# Fitting a helical minibinder to a PadR family regulator

A phenylalanine stands out on this PadR family transcriptional regulator, a large ring at the end of a helical stretch rich in alanine and glycine. Nearby lie arginines, glutamates and a patch of leucine and isoleucine. Our 90-residue minibinder meets this surface with its second and third helices.

Target sequence: MTIELGIWEIAVLALLREAPLHPYQMQRLLQIRHKAELLALKRGSLYHAIARLVKAELIAVEGTGREGRRPERTTYRVTEKGVEALGEGLRRMVAEPRRESSEFMASMSFLVYLPPAEAAERLEERAQRLEAEIAARKAGLVGASAFLPRIHLVESEYLIAMLTAELGWVRGLADDLWSGDLDWNLDQILAHTQAERAQAAEQAAAKSNAGRKKS

Starting binder: HDDDDDKRRLTSKEIDELFDEIDKIIDKKDEIYKEIEKIIKKSFKSKRHSEKTKEKIAELAEEYGQYEGHQAKLWAFLLQAFRRNNLDDD

Structure prediction before any mutation:
Amino acid sequence: MTIELGIWEIAVLALLREAPLHPYQMQRLLQIRHKAELLALKRGSLYHAIARLVKAELIAVEGTGREGRRPERTTYRVTEKGVEALGEGLRRMVAEPRRESSEFMASMSFLVYLPPAEAAERLEERAQRLEAEIAARKAGLVGASAFLPRIHLVESEYLIAMLTAELGWVRGLADDLWSGDLDWNLDQILAHTQAERAQAAEQAAAKSNAGRKKS
Amino acid sequence: HDDDDDKRRLTSKEIDELFDEIDKIIDKKDEIYKEIEKIIKKSFKSKRHSEKTKEKIAELAEEYGQYEGHQAKLWAFLLQAFRRNNLDDD
């Protein structure tokens, strides 16, 4: 049975490509790589991914401490099918963009519910946090580069690039708000909407009355 | 120097100790990040973006980089240890 591999399944397959591991070791190794990316995932997602991979025969039990009755002590290994699935999953993930939602994107969809000046102030606060995060991650990249080849640092390079682009965009939006190039008034918007609903209700009532005359 | 000095297998206890050391480093990096966040929050409330604030953040970022280097060194050692243990299994 072919399953679609998510981020947790790819991570488990990649770890087990290196060595057989039990779930506790997998969890600790995943936590070391990049907390931000994996801490957004629920802890139970690891065991769910293991169960899915076992059912699909992409990983298998190698050994247990007690006849395989203690899942926390169960060592897993990748199968030949699992190695092939890892490669296919990575080729897809690298080549095919997927829509990813973020809390910030959601906040931009609802920005109208803040006054423009407050939105600008919050965006400036965000910009300061982004600047500090970029600085810390750049220093971290320099520190890690002394001990790791670049292939293990590409994820950090990507994150820094994306944060830098977000910073530029956030600053631009804040500038537009301060200049008045972007402006709104929520109370006026809500009053207009209520007036439109009242007119629509009158038109519906008149239409119903007109229909009655035809009968 | 002889690469064979690094070829011994690590015990389960030694591997656990390496993970614990890495966890402590991660905790220190989290503390630095939280300190930077506190400095920014205070700076925004006072509307002060002083050169001293920028210098303090730069010092914390450099300290973060030192911990990242230490973590990377331990991570590289751990990966090599796992490969040696796996290659010597049957």
């Amino acid at each position: 049975m072919t399953i679609e591999l998510g981020i947790w399944e790819i991570a488990v397959l990649a770890l087990l490509r290196e060595a057989p591991l039990h779930p506790y070791q997998m969890q600790r190794l995943l936590q070391i790589r990049h907390k931000a990316e994996l801490l957004a995932l629920k802890r139970g997602s690891l065991y769910h991914a293991i169960a899915r991979l076992v059912k699909a025969e992409l990983i298998a039990v190698e050994g247990t401490g007690r006849e395989g009755r203690r899942p926390e002590r169960t060592t897993y290994r990748v199968t030949e099918k699992g190695v092939e699935a890892l490669g296919e999953g990575l080729r897809r993930m690298v080549a095919e963009p997927r829509r990813e939602s973020s809390e910030f994107m959601a906040s931009m969809s609802f920005l109208v519910y803040l006054p423009p000046a407050e939105a600008a102030e919050r965006l400036e606060e965000r910009a300061q946090r982004l600047e500090a995060e970029i600085a810390a991650r750049k220093a971290g990249l320099v520190g890690a580069s002394a001990f790791l080849p670049r292939i293990h640092l590409v994820e950090s390079e990507y994150l820094i690039a994306m944060l830098t682009a977000e910073l530029g965009w956030v600053r631009g939006l804040a500038d537009d708000l301060w200049s008045g190039d972007l402006d709104w008034n929520l109370d006026q918007i809500l009053a207009h909407t209520q007036a439109e609903r009242a007119q629509a209700a009158e038109q519906a009532a008149a239409k119903s009355n007109a229909g009655r005359k035809k009968s | 120097h002889d690469d064979d000095d690094d070829k011994r297998r690590l015990t389960s206890k030694e591997i656990d100790e390496l993970f614990d050391e890495i966890d402590k480093i991660i905790d220190k990096k989290d503390e630095i990040y939280k300190e930077i966040e506190k400095i920014i929050k205070k700076s925004f409330k006072s509307k002060r973006h002083s050169e001293k604030t920028k210098e303090k953040i730069a010092e914390l970022a450099e300290e973060y980089g030192q911990y990242e280097g230490h973590q990377a060194k331990l991570w590289a050692f751990l990966l090599q240890a796992f490969r040696r243990n796996n290659l010597d299994d049957d």

Every structure here is modeled, and every verdict on binding is a prediction drawn from the modeled interface, not a measurement. Each round mutates the current lead, initially the starting binder, and is compared with it.

## Helices 2 and 3 around R28 and the small residues

Q: What do I22->D in helix 2 and G65->N in helix 3 do?

A: They are predicted to diminish binding sharply, leaving no reliable pose. Binder I22 normally rests on target I32, while G65 grazes target A139, G140 and G143. A charge on a greasy contact or a side chain in a tight gap could each be responsible.

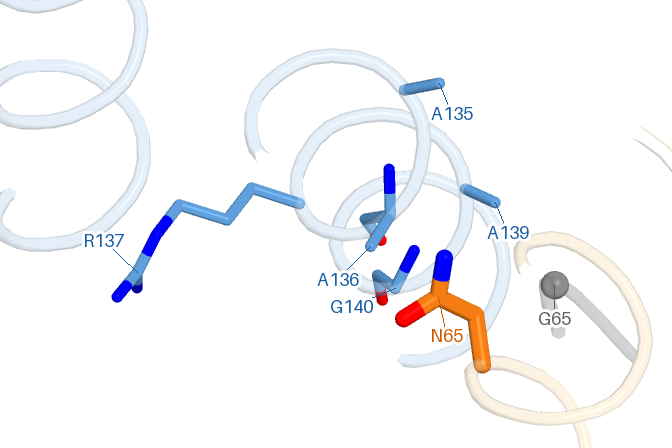
G65->N beside target A136, A139 and G140, with the old side chain gray, the new one orange and target residues blue. Dashes in these pictures mark polar contacts in a single prediction; the text goes by what most predictions agree on, which may be fewer bonds.

Q: What about D16->E, D23->E and G65->M?

A: This set is predicted to diminish binding. Binder E16 gains a salt bridge to target R28 and E23 keeps one, but F19 loses its backbone hydrogen bond to that arginine. M65 lies against target A139 and V142. Both replacements of G65 appear in setbacks, suggesting limited room, though neither comes alone.

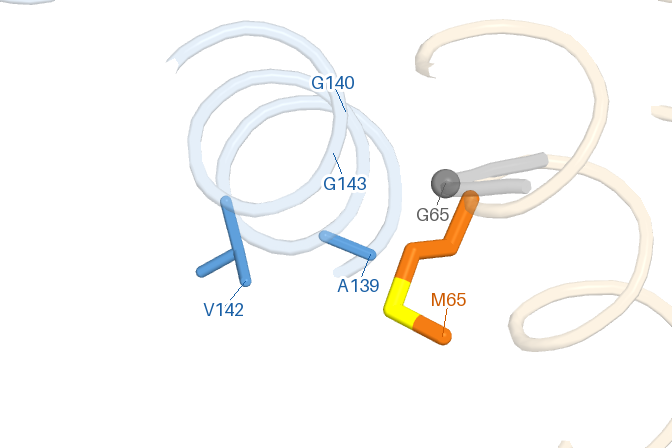
G65->M near target A139, G140, V142 and G143.

Q: How do D16->N and I40->V, both in helix 2, fare?

A: Predicted binding holds steady, and the lead stays. Position 16 has no lasting contact either way, and valine, a carbon shorter than isoleucine, still covers target Q128 and R129. Binder W75 also picks up target H152.

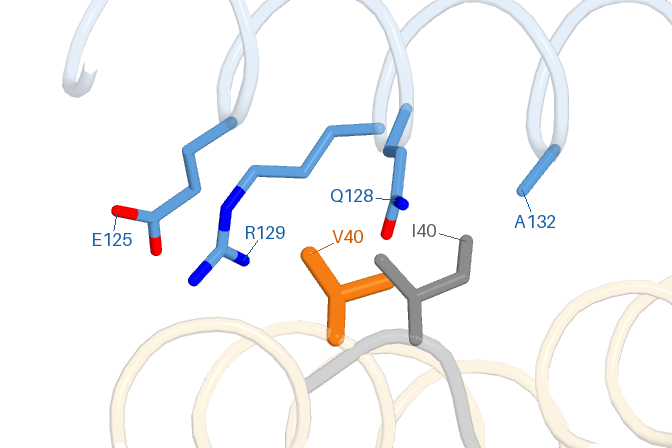
I40->V facing target Q128, R129 and A132.

Q: What comes of arginines at two positions, I26->R and K73->R?

A: The pair leaves predicted binding about the same. Position 26 gives up a faint touch on target I32, and binder Q71 loses its hydrogen bond to the I32 backbone. R73 lies on target F147 as the lysine does, plausibly because both offer the ring a long, partly greasy chain.

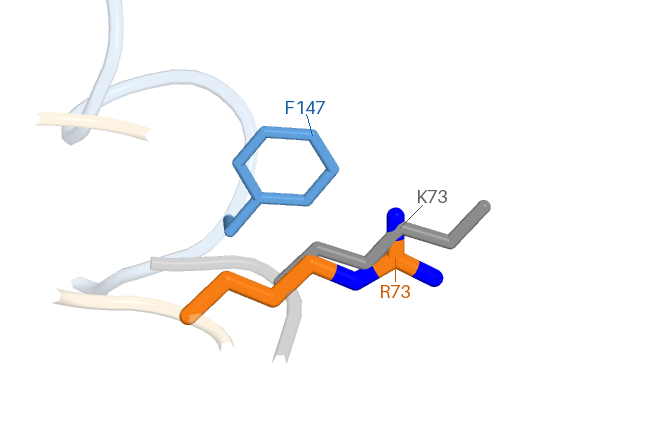
K73->R beside target F147.

Q: What happens in helix 3 with A61->Y and A72->N?

A: A steep drop in binding is predicted, with no dependable pose. In the lead, binder A61 nestles against target A135 and A136, and A72 against target A144. Such close fits may not accommodate a ring or a polar amide.

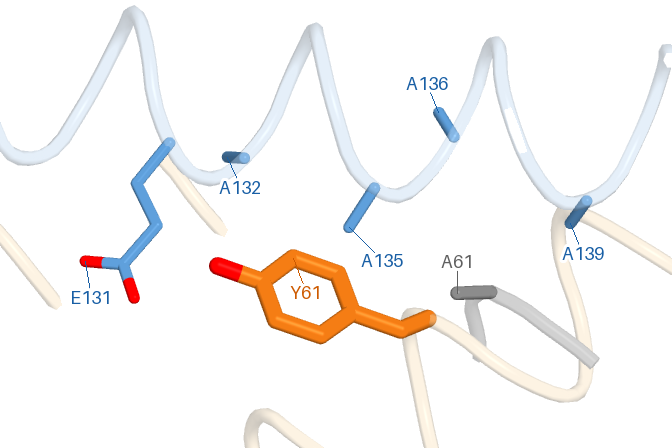
A61->Y among target A132, A135, A136 and A139.

## The arginines R129 and R28 and their surroundings

Q: What follows from Y33->H and I40->D in helix 2?

A: Together they are predicted to diminish binding. Position 33 has no steady partner before or after. D40 forms a salt bridge with target R129, but binder E37 loses its own, and the isoleucine's packing on target Q128 and R129 disappears. Binder H49 newly meets Q128, yet the net effect seems to be nonpolar contact spent on relocating a salt bridge.

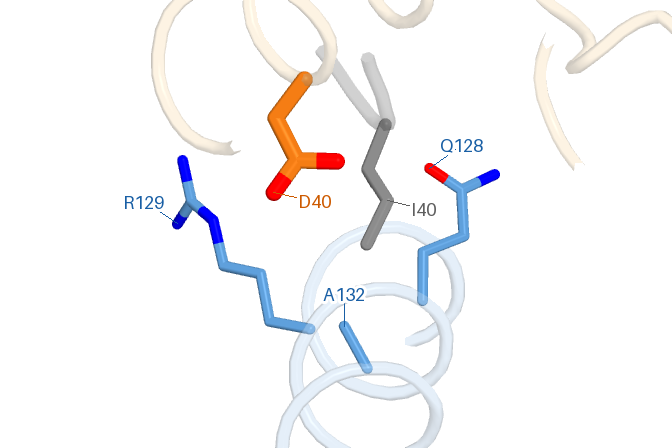
I40->D facing target Q128 and R129.

Q: Do D23->H and Y64->F matter?

A: Predicted binding is essentially unchanged. H23 only brushes target Q31, and F19's hydrogen bond to target R28 goes, but binder D16 takes over the salt bridge to R28. F64 sits on target A136 as tyrosine does, so the hydroxyl looks dispensable.

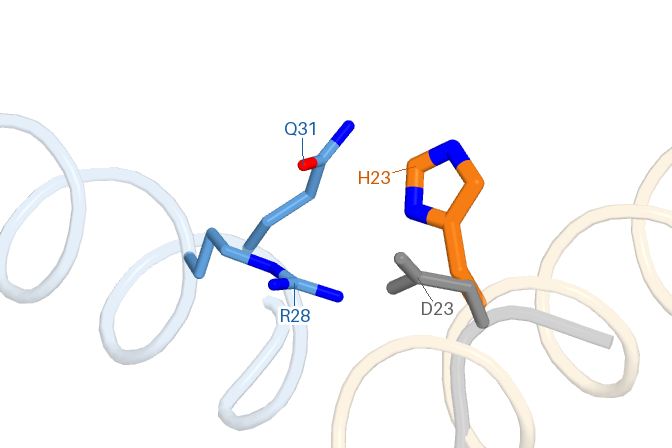
D23->H near target R28 and Q31.

Q: How about D23->E paired with A61->V?

A: This pair is predicted to boost binding and becomes the current lead. E23 keeps the salt bridge to target R28 and binder D16 joins in, although F19's hydrogen bond and E37's bridge to target R129 are lost. V61 still packs on target A135 and A136, perhaps filling space that tyrosine would overfill. Since D23->E also appears in round 2's setback, valine is a tempting but unproven explanation.

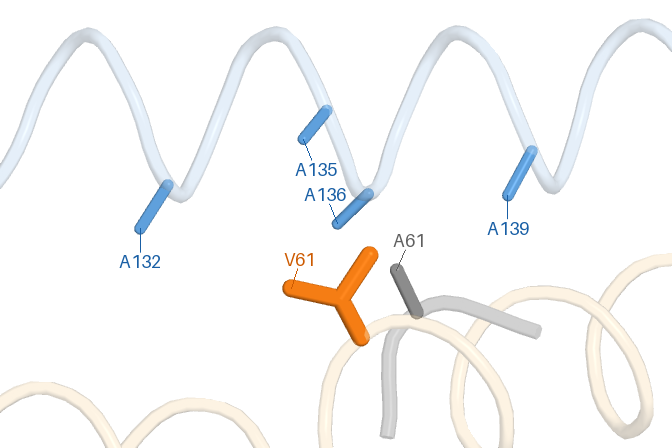
A61->V against target A135 and A136.

## From E125 along the target helix to F147

Q: What do I36->R, E37->A and K41->L do to helix 2?

A: They are predicted to diminish binding greatly, and no credible pose emerges. The original residues only skim target A132, R129 and E125, so lost contacts explain little. Adding an arginine and removing an acid near target R129 may create repulsion.

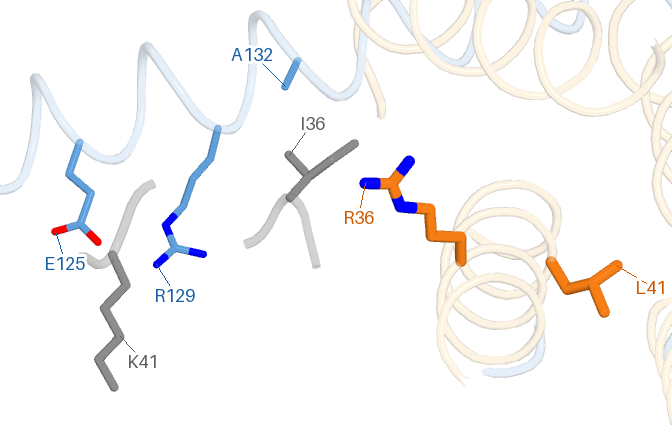
I36->R and K41->L laid onto the current lead's pose, near target E125, R129 and A132.

Q: What of two tyrosines, F44->Y and G69->Y?

A: The model predicts diminished binding. Y44 keeps the phenylalanine's packing on target E124, E125 and Q128 and adds a hydrogen bond to the E124 backbone. Y69 presses on target G143 and F147, which glycine hardly reaches. However, binder A72 loses target L148 and W75 loses target L29, as though the new bulk props helix 3 away.

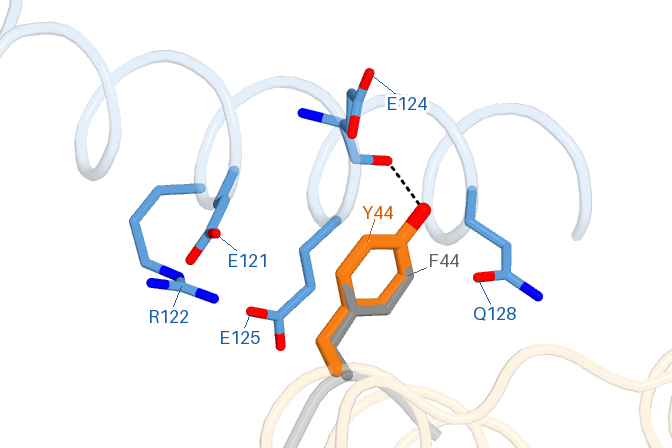
F44->Y beside target E124, E125 and Q128.

Q: Where do K41->D in helix 2 and L79->M in helix 3 take us?

A: They are predicted to boost binding, and both carry forward. D41 replaces a positive charge near target R129 with a salt bridge to it. Flexible M79 settles on target E18, which leucine scarcely meets. Binder Y33 also gains packing on target A136 and a hydrogen bond to the E133 backbone, while V61 slips off A136. Either mutation could contribute.

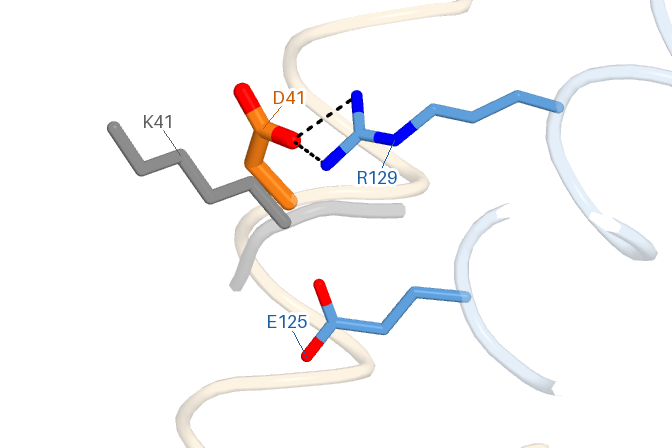
K41->D near target E125 and R129.

## The I32 and L148 patch, and the Q128 face

Q: What is the effect of G69->F, A72->Y and W75->Y in helix 3?

A: Binding is predicted to diminish substantially. F69 leans on target G143 and F147. Y72 retains target A144 and L148 and hydrogen-bonds to target S156, while Y75 keeps target I32 and R33, hydrogen-bonds to R33 and loses L148. Meanwhile binder Y33 loses its contacts, and D41 sits near the like-charged target E125. Extra bulk at 69 and 72 probably shifts the binder, outweighing the new bonds.

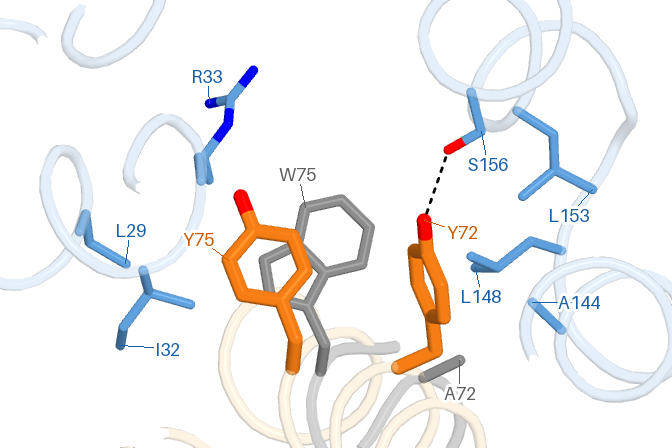
A72->Y and W75->Y among target I32, R33, A144, L148 and S156.

Q: What do K29->Q, I40->V and E68->Q bring?

A: A boost in binding is predicted, making this the current lead. Position 29 still has no steady contact, V40 keeps target Q128 but releases R129, and Q68 rests on target G140 as glutamate does. Binder D30 gains a salt bridge to target K35 and V61 regains A136, while Q71 loses its bond to the I32 backbone. I40->V is part of a neutral result in round 3, so the charge removals may matter more, Q68 perhaps suiting an uncharged surface.

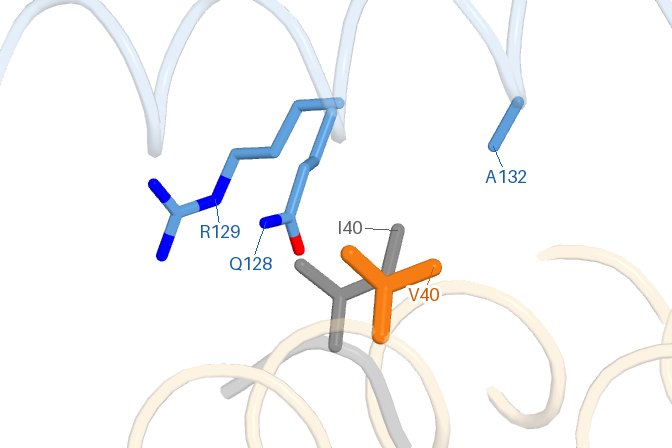
I40->V beside target Q128, R129 and A132.

Q: How does the lead respond to I36->A, V40->I and H49->Y?

A: These are predicted to diminish binding. A36 loses a light touch on target A132, I40 packs on target R129 instead of Q128, and Y49, in a loop, moves onto Q128. Binder Y33 loses target E133 and A136, W75 loses target L29, and D41 nears target E125. The binder seems to reseat, with no single clear cause.

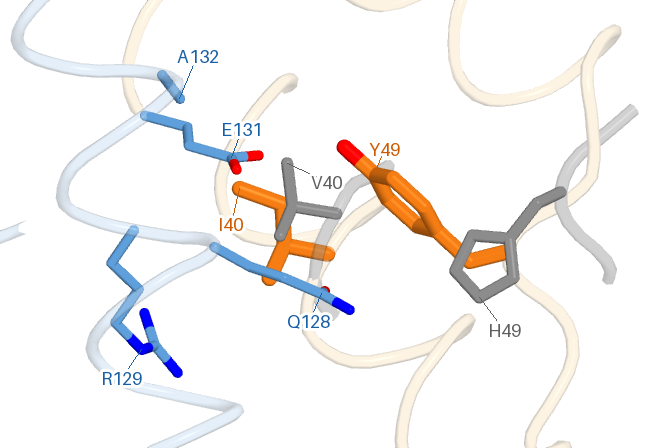
V40->I and H49->Y around target Q128 and R129.

Q: And E55->Q, A72->T and W75->A, all in helix 3?

A: Predicted binding stays level, so the lead is retained. Position 55 has no stable contact either way, and compact T72 keeps target A144 and L148 but loses F147. A75 merely grazes target I32, where tryptophan covers L29, I32 and R33. Binder M79 reaches L29 and Q71 regains its bond to the I32 backbone, which may compensate.

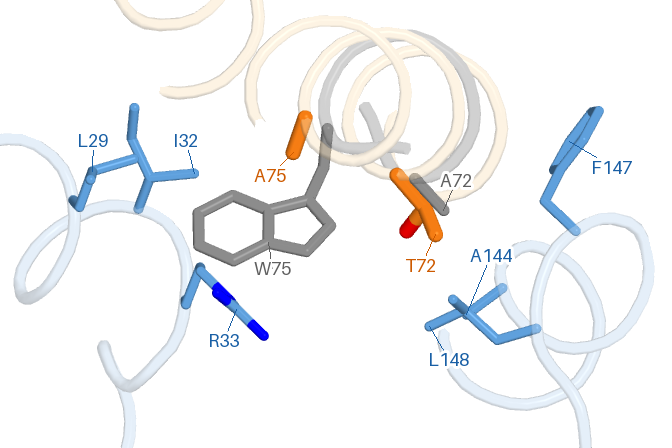
A72->T and W75->A near target L29, I32, R33, A144 and L148.

## The whole interface

The best design is round 13's, carrying D23->E, K29->Q, I40->V, K41->D, A61->V, E68->Q and L79->M. It is predicted to bind far better than the start, with a confidently modeled interface.

Final binder: HDDDDDKRRLTSKEIDELFDEIEKIIDKQDEIYKEIEKIVDKSFKSKRHSEKTKEKIAELVEEYGQYQGHQAKLWAFLMQAFRRNNLDDD

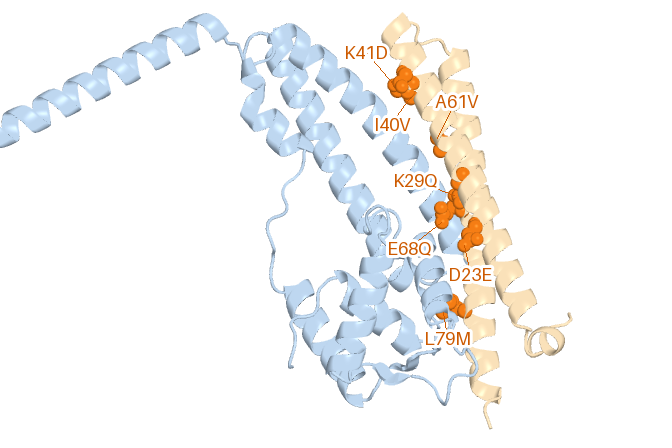
The final complex, with the target pale blue, the binder pale orange and side chains that differ from the start as orange spheres.

The predictions favor acids facing the target's positive charges: binder D16, D20 and E23 around R28, D30 at K35 and D41 at R129. Binder R83 returns the favor at target E18.

Between these, they favor nonpolar packing. Binder F19, I22 and I26 cover target I32, V40 and F44 line the Q128 face, Y33 and Y64 lay rings on A136, and M79 and F82 meet E18 and L21. A long lysine or arginine at 73 suits target F147, while W75 appears replaceable despite its broad contacts.

Along the target's alanine and glycine stretch, the models prefer compact binder residues: valine at 61, glycine at 65 and 69, and alanine or threonine at 72. With the caveat that every mutation comes in company, they advise against rings at 61, 69 and 72, acids at 22 and 40, and added positive charge near target R129.